The starting design is an 82-residue helical minibinder directed at a putative transposase. It has no well-defined predicted position on that target, so its contacts cannot be assigned with confidence.

Target sequence: MIMNKRSKRYTDEFKMLILELLEEGRTKKSLENEYGVATTTIRKWEKEFKGIIDKKYNANEALNEIMALKRKLQQEMDKNKKLEKELEPKELDIDILKKASAILMKK

Starting binder sequence: MSLEEVIEILKVIIEEVKSGKATEKERYAYGKFVRRDAFKFLSPKEREEVKKGGGSDRDLAKNPKKAIEYLEKALKLVEKKQ

Backbone model:
Amino acid sequence: MIMNKRSKRYTDEFKMLILELLEEGRTKKSLENEYGVATTTIRKWEKEFKGIIDKKYNANEALNEIMALKRKLQQEMDKNKKLEKELEPKELDIDILKKASAILMKK
Amino acid sequence: MSLEEVIEILKVIIEEVKSGKATEKERYAYGKFVRRDAFKFLSPKEREEVKKGGGSDRDLAKNPKKAIEYLEKALKLVEKKQ
């Protein structure tokens, strides 16, 4: 049979080996010569494995929403901290005035 | 890819590996992601620290526990860059 069976005959482990050798500096031509895998097939595997990452991040819109929500959360936390810092001295001022008022009323 | 995007993606993929939902193929791709996108933010010394656990992307693919350690070390170091 001369049908193109090769698109599904390689194990994922072998594909990962070939892609790792490319990353180490081997050329597609040298791998074709050594392992008998057409360079077009190797390019197909590069796209296949890149697609895995793209699916995780292709929700660029979803990541943007998450990042925007995290930005808003941080802004609210900073605002809360600023308000807490502003409130602390005013609470102290009120306490001082209450004590002073109490002293004056004794007389 | 921005530092903040890398950090969020690392958190997502670490959860997937820890929960047992990441396939061997996915763990392989996650190793490549670290070298291609996270290492940009790390010094050569920090890159070696991440690699110190050893293993190729294929080793990470076959060993989920090793993948978690690798990804978590990368996350810890890039978070310091914020």
């Amino acid at each position: 049979m001369i049908m193109n069976k090769r698109s599904k005959r390689y194990t994922d482990e072998f594909k990962m080996l070939i892609l790792e050798l490319l990353e180490e500096g081997r050329t597609k031509k040298s791998l074709e010569n050594e392992y008998g895998v057409a360079t077009t097939t190797i390019r197909k595997w590069e796209k296949e494995f890149k697609g895995i990452i793209d699916k995780k991040y292709n929700a660029n819109e979803a990541l943007n929403e998450i990042m925007a929500l995290k930005r808003k959360l941080q802004q609210e936390m900073d605002k809360n901290k600023k308000l807490e810092k502003e409130l602390e001295p005013k609470e102290l001022d009120i306490d001082i005035l209450k004590k002073a008022s109490a002293i004056l009323m004794k007389k | 890819m921005s530092l903040e995007e890398v950090i969020e993606i690392l958190k997502v993929i670490i959860e997937e590996v820890k929960s047992g939902k990441a396939t061997e193929k996915e763990r392989y791709a996650y190793g490549k992601f670290v070298r291609r996108d996270a290492f940009k933010f790390l010094s050569p010394k920090e890159r070696e620290e991440v690699k110190k656990g050893g293993g190729s992307d294929r080793d990470l693919a076959k060993n989920p526990k090793k993948a978690i350690e690798y990804l978590e070390k990368a996350l810890k170091l890039v978070e310091k860059k914020q």

All structures and binding outcomes here are computed, and none has been measured. Each round makes one substitution in the reference, the best design so far, and compares the variant with it.

## Round 1: Y28I

Y28I merits a look because it is predicted to impair binding. It replaces an aromatic ring in the binder's helix 2 with a shorter, β-branched side chain. Neither version can be placed reliably on the target, so contacts cannot explain the decline. The starting design remains the reference.

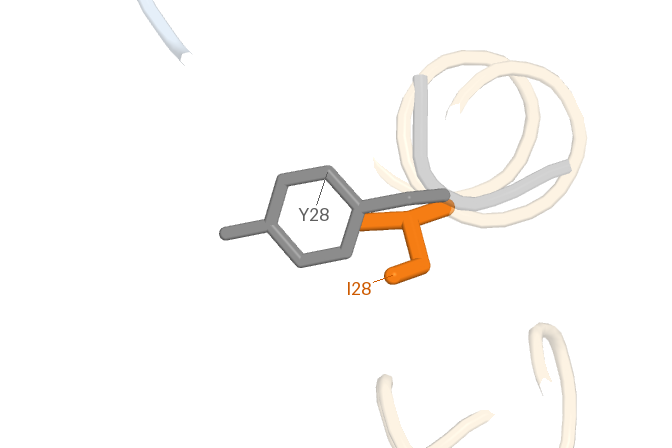
Y28I is shown with the old binder laid onto the new pose, the old side chain gray and the new one orange; target residues, blue in other close-ups, are too distant to appear. Throughout, dashed lines are the polar contacts of just the one model drawn; only those that persist from model to model count as bonds in the text.

## Round 2: K11Y

The bottom line on K11Y is essentially unchanged predicted binding. Exchanging a flexible, positive lysine in helix 1 for tyrosine leaves the binder's placement as uncertain as before, and Lys11 stays.

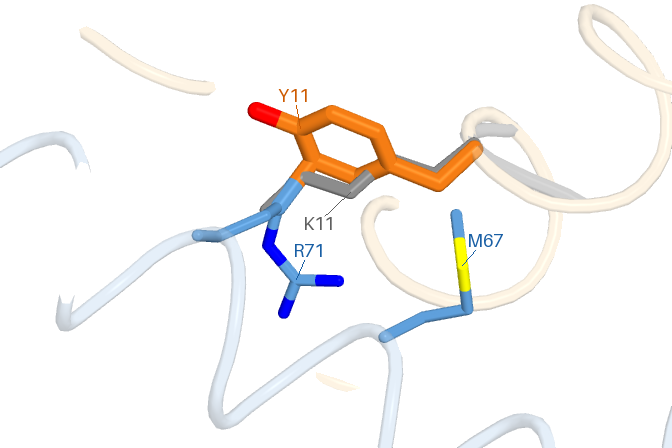
K11Y is shown with target Met67 and Arg71, the old binder laid onto the new pose.

## Round 3: Y30L

The substitution modeled here is Y30L, and it appears to weaken binding. Leucine suits a helix but lacks the ring and hydroxyl that Tyr30 supplies to helix 2. Without a dependable complex for either design, the cause remains open. Tyr30 is kept.

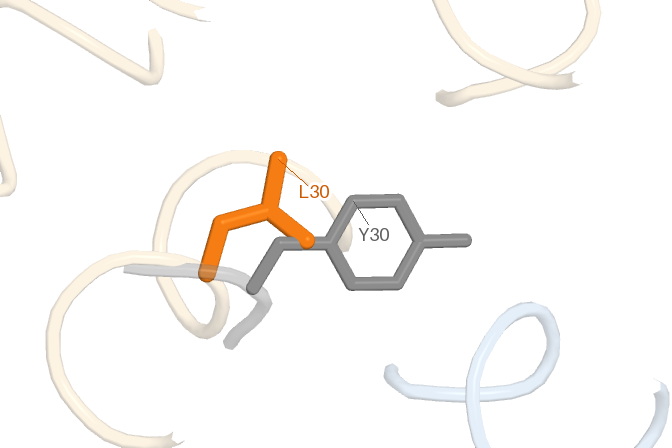
Y30L is shown with the old binder laid onto the new pose and no target residue near enough to draw.

## Round 4: E8D

E8D is of interest because it leaves predicted binding about where it was. Aspartate preserves the negative charge at this helix 1 position while shortening the side chain. The binder still has no settled orientation, and the reference is unchanged.

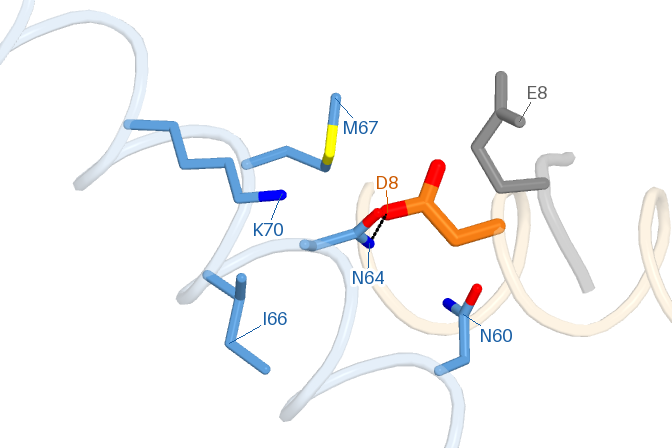
E8D is shown with target Asn60, Asn64, Ile66, Met67 and Lys70.

## Round 5: Y28F

For Y28F, the result is a large improvement in predicted binding. The binder now takes up a defined position, with Phe28 of helix 2 resting against target Met16, Leu19 and Phe49.

Phenylalanine differs from tyrosine only in lacking the hydroxyl. Burying a hydroxyl strips it of water, a cost that nonpolar neighbors cannot repay with a good hydrogen bond. The likely lesson is that this patch suits a bare aromatic ring. Hydrophobicity alone seems insufficient, since isoleucine fares worse than tyrosine. The Y28F variant becomes the reference.

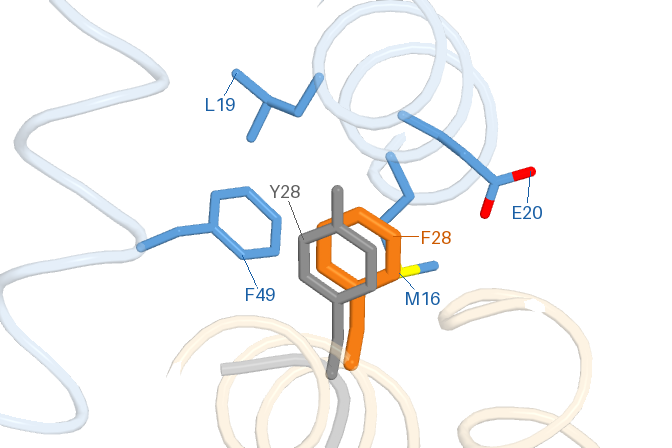
Y28F is shown with target Met16, Leu19, Glu20 and Phe49.

## Round 6: F28D

Modeled next is F28D, which appears to impair binding severely. The ring that meets target Met16, Leu19 and Phe49 is gone, and the binder's placement becomes uncertain again. Aspartate is probably both too small to cover this patch and too costly to bury as a charged group. Phe28 is retained.

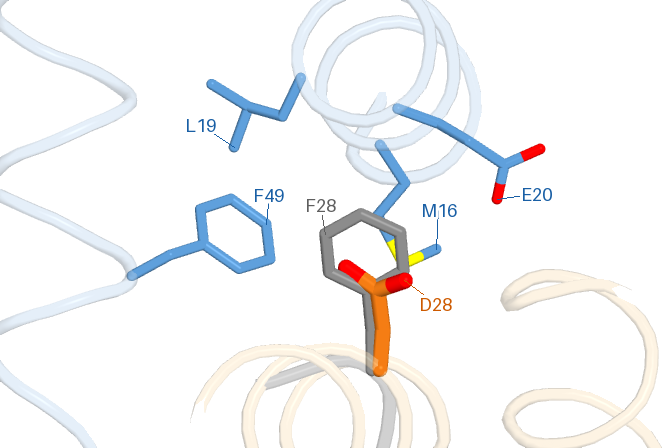
F28D is shown with target Met16, Leu19, Glu20 and Phe49, the variant laid onto the earlier design's pose.

## Round 7: E16Y

E16Y deserves attention because it sharply reduces predicted binding. Binder Glu16, in helix 1, forms a salt bridge with target Lys56; tyrosine still touches that lysine but cannot pair with its charge.

Elsewhere, binder Glu5 loses its packing against target Tyr57 and Leu63, and binder Arg35 its salt bridge to target Glu23. New contacts from binder Glu4 and Val12 to target Lys70 and Asn60, respectively, evidently do not compensate. The charge pair may help hold helix 1 in place. Glu16 stays.

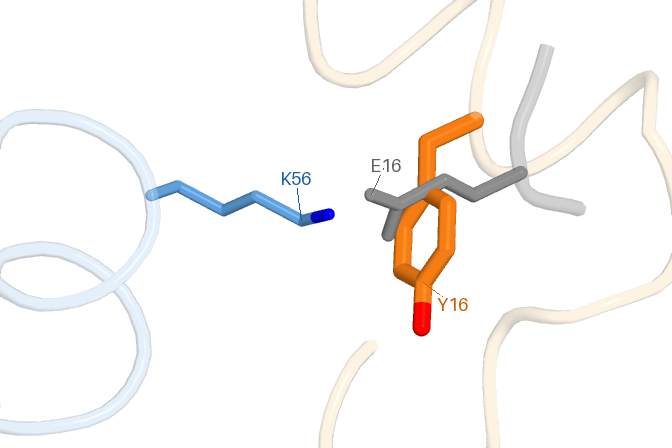
E16Y is shown with target Lys56.

## Round 8: K32L

The verdict on K32L is improved predicted binding. Lys32, in the binder's helix 2, forms a salt bridge with target Glu23, whereas leucine simply lies against that residue. Binder Glu24 now reaches target Met16, and binder Phe28 reaches target Glu20, although the links from binder Glu5 to target Leu63 and from binder Arg35 to target Glu23 disappear.

An exposed salt bridge often contributes little because water competes for both partners. Leucine may gain more by covering the glutamate's nonpolar methylene groups. K32L joins Y28F in the reference.

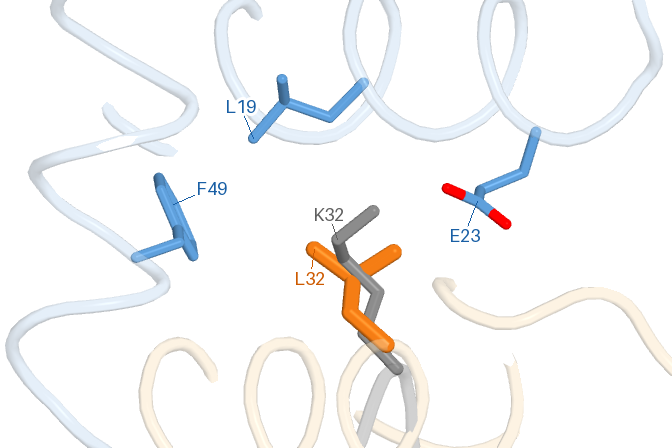
K32L is shown with target Leu19, Glu23 and Phe49.

## Round 9: E24Y

This round models E24Y, which appears to leave binding largely unaffected. Like the glutamate it replaces in helix 2, tyrosine touches target Met16, and it adds packing and a hydrogen bond with target Glu13. Other contacts form, including a salt bridge from binder Arg58 to that same glutamate, while binder Lys25 loses its packing against target Glu48. Extra contacts do not guarantee a better design, and the substitution is not kept.

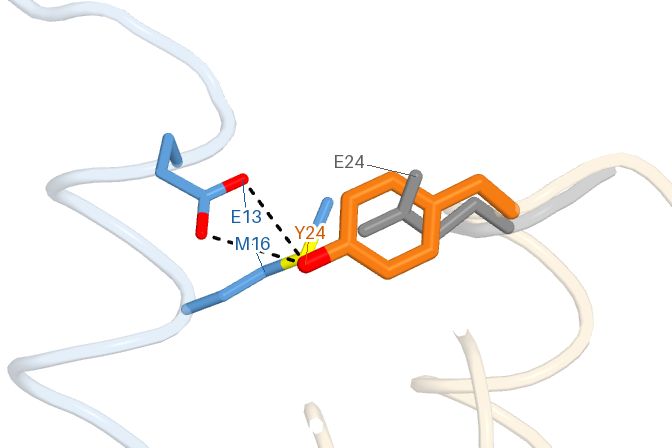
E24Y is shown with target Glu13 and Met16.

## Round 10: D57L

D57L is worth examining because it strengthens predicted binding. Asp57, in the binder's helix 4, makes a backbone hydrogen bond with target Glu20; leucine instead settles against target Glu23. Binder Arg36 gains packing with target Glu46, as binder Lys25 loses it with target Glu48.

Removing a negative charge near these target glutamates plausibly relieves repulsion, and leucine supplies nonpolar surface as it does at position 32. The reference now carries Y28F, K32L and D57L.

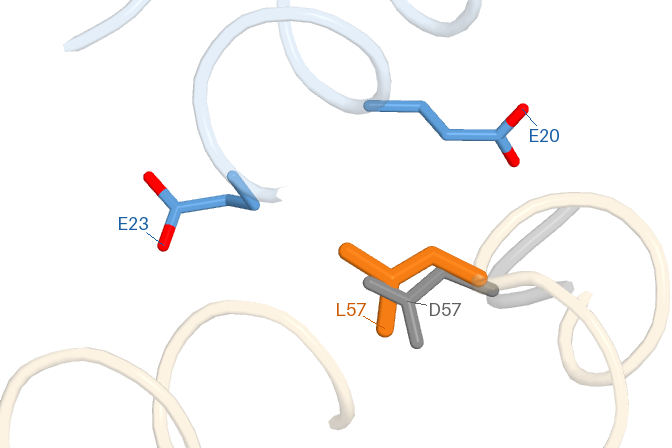
D57L is shown with target Glu20 and Glu23.

## Round 11: R58L

The net result of R58L is little change in predicted binding. Leucine preserves this helix 4 position's contacts with target Met16, Leu17 and Glu20, including the backbone hydrogen bond. The salt bridge to Glu20 is lost, as is packing by binder Glu8 and Arg36 against target Ile66 and Glu23, respectively. Arginine's aliphatic stem may therefore matter more here than its charge. Arg58 remains.

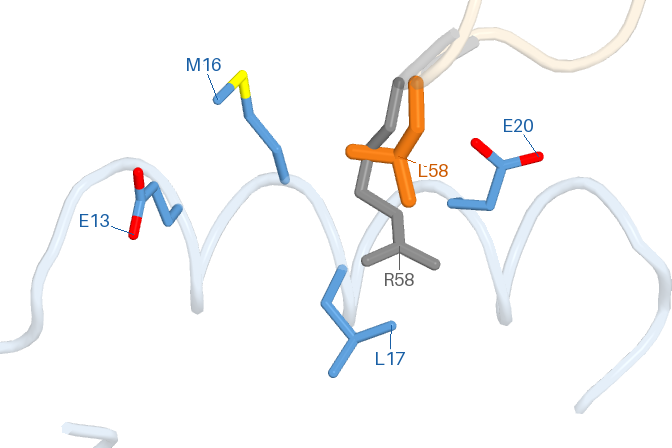
R58L is shown with target Glu13, Met16, Leu17 and Glu20.

## Round 12: F28V

When F28V is modeled, binding appears much weaker. Valine touches target Met16 and Phe49 but no longer reaches Leu19 or Glu20. Binder Leu32 picks up contacts with target Leu19 and Phe49, yet others are lost, including the hydrogen bond from binder Ser56 to target Glu20. As with isoleucine, a β-branched side chain probably fits the helix less well and cannot match the ring's reach. Phe28 stays.

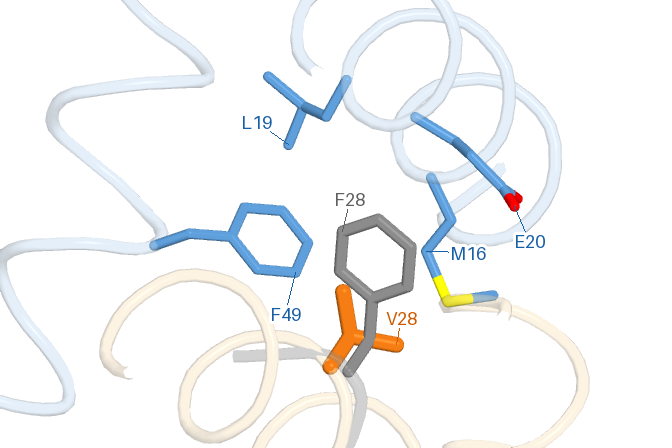
F28V is shown with target Met16, Leu19, Glu20 and Phe49.

## Round 13: E8W

E8W is instructive because it hardly moves predicted binding. Binder Glu8 lies against target Leu63 and Ile66; tryptophan keeps Leu63 and exchanges Ile66 for Met67. The much larger side chain seems only to trade one nonpolar contact for another, and it is not carried forward.

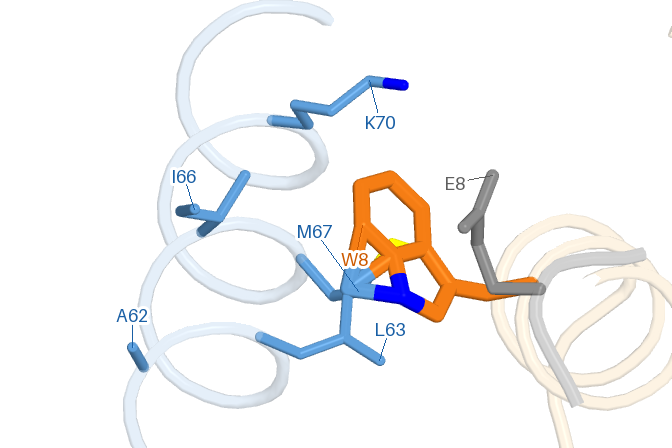
E8W is shown with target Ala62, Leu63, Ile66, Met67 and Lys70.

## Round 14: S56R

The outcome for S56R is about the same predicted binding. Ser56, in a binder loop, donates or shares a hydrogen bond with target Glu20. Arginine touches that glutamate without forming a salt bridge, and binder Glu8 parts from target Ile66. Bringing opposite charges near each other does not ensure that they pair. Ser56 is retained.

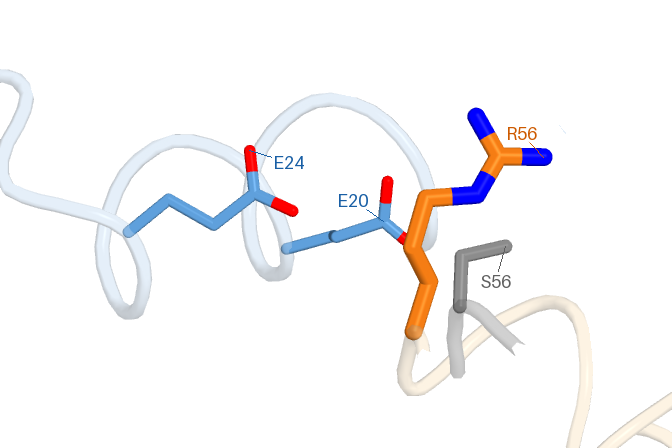
S56R is shown with target Glu20 and Glu24.

## Round 15: E16D

The case modeled here is E16D, and binding appears essentially unaffected. The shorter aspartate gives up packing against target Lys56 but keeps the salt bridge. Binder Glu4 gains contact with target Met67 and a salt bridge to target Lys70, while binder Glu8 leaves target Ile66. Set beside E16Y, this suggests that charge matters more than bulk at binder position 16. The reference keeps Glu16.

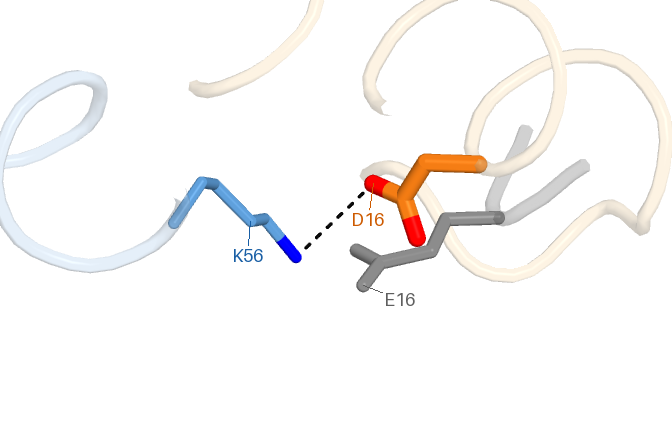
E16D is shown with target Lys56.

## Round 16: L32P

L32P merits study because it greatly impairs predicted binding. Proline still touches target Glu23, but binder Arg36 loses its packing against target Glu23 and Glu46, and binder Ile9 parts from target Ile53. Proline lacks the amide hydrogen needed for helical hydrogen bonding, so it probably distorts helix 2, which also carries Phe28. Leu32 stays.

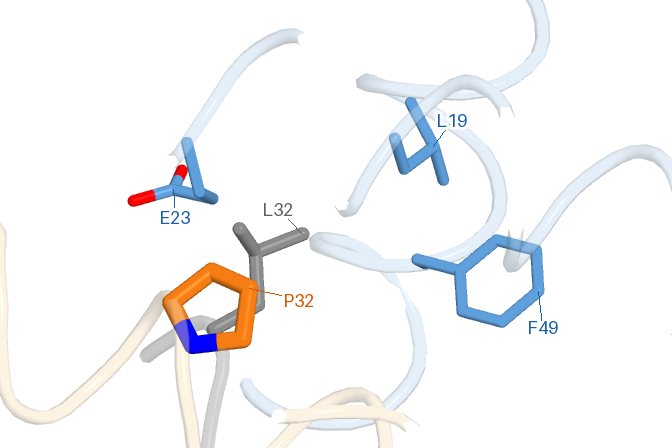
L32P is shown with target Leu19, Glu23 and Phe49.

## Round 17: E26I

The bottom line on E26I is no appreciable change in predicted binding. Both side chains at this helix 2 position rest against target Ile52, and the variant loses the contact between binder Ile9 and target Ile53. Any benefit from a more hydrophobic partner for Ile52 seems small or offset. Glu26 remains in the reference.

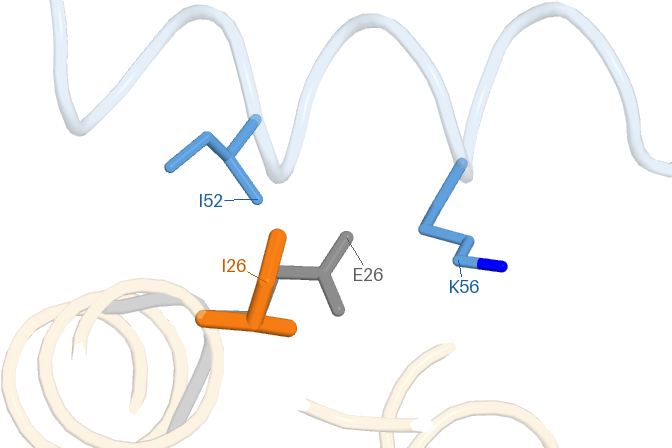
E26I is shown with target Ile52 and Lys56.

## Round 18: E8F

Here the model carries E8F, which appears to leave binding much as it was. Where binder Glu8 meets target Leu63 and Ile66, phenylalanine spreads across Tyr57, Asn60, Leu63, Asn64 and Met67. The contacts do not explain why this broader footprint brings no gain, but the result agrees with E8D and E8W in suggesting a tolerant position. Glu8 is kept.

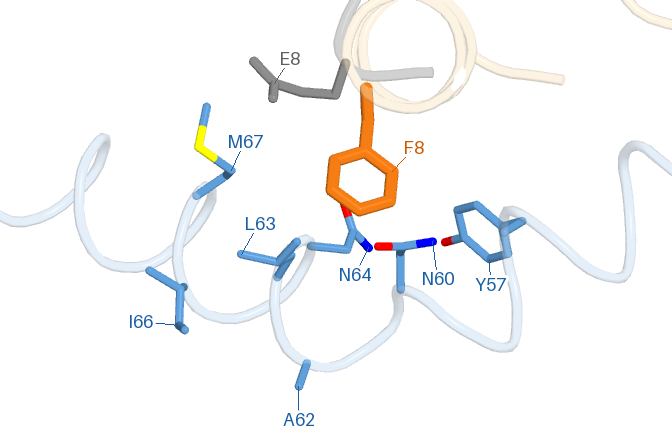
E8F is shown with target Tyr57, Asn60, Ala62, Leu63, Asn64, Ile66 and Met67.

## The best design and what the target favors

The best design combines Y28F, K32L and D57L, and its predicted binding is far better than that of the starting design.

Final binder sequence: MSLEEVIEILKVIIEEVKSGKATEKERFAYGLFVRRDAFKFLSPKEREEVKKGGGSLRDLAKNPKKAIEYLEKALKLVEKKQ

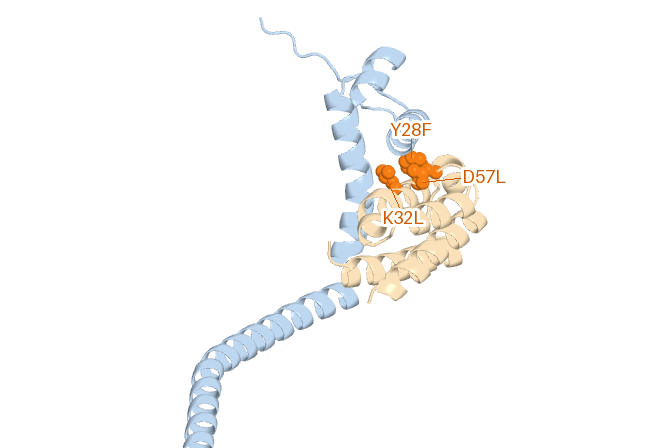
The whole final complex is shown with the target pale blue, the binder pale orange and the side chains that differ from the start as orange spheres.

The predictions favor an interface centered on the binder's helix 2, above all a phenylalanine at position 28 against target Met16, Leu19, Glu20 and Phe49. In the confidently modeled complex, binder Ala29, Tyr30, Phe33 and Ile9 extend the packing over target Ile52, Ile53 and Tyr57. Beside target Glu23, leucine is preferred to lysine at binder position 32 and to aspartate at 57.

Charge appears useful in specific places. Binder position 16 favors an acidic side chain, glutamate or aspartate, facing target Lys56. Binder Lys25 also pairs with target Asp12 and Glu48, and binder Arg36 with target Glu23 and Glu46, although no substitution tests these directly. Binder positions 8, 24, 26, 56 and 58 accept the alternatives tried without clear gain.

The predictions argue against a hydroxyl-bearing, acidic or β-branched side chain at binder position 28, tyrosine in place of the acid at 16, and proline at 32. Leucine at 30 is also disfavored, though that comparison lacks a reliable structure. Overall, they favor intact helices that present a nonpolar ring to the target's hydrophobic patch, with leucines nearby and complementary charges around the edge.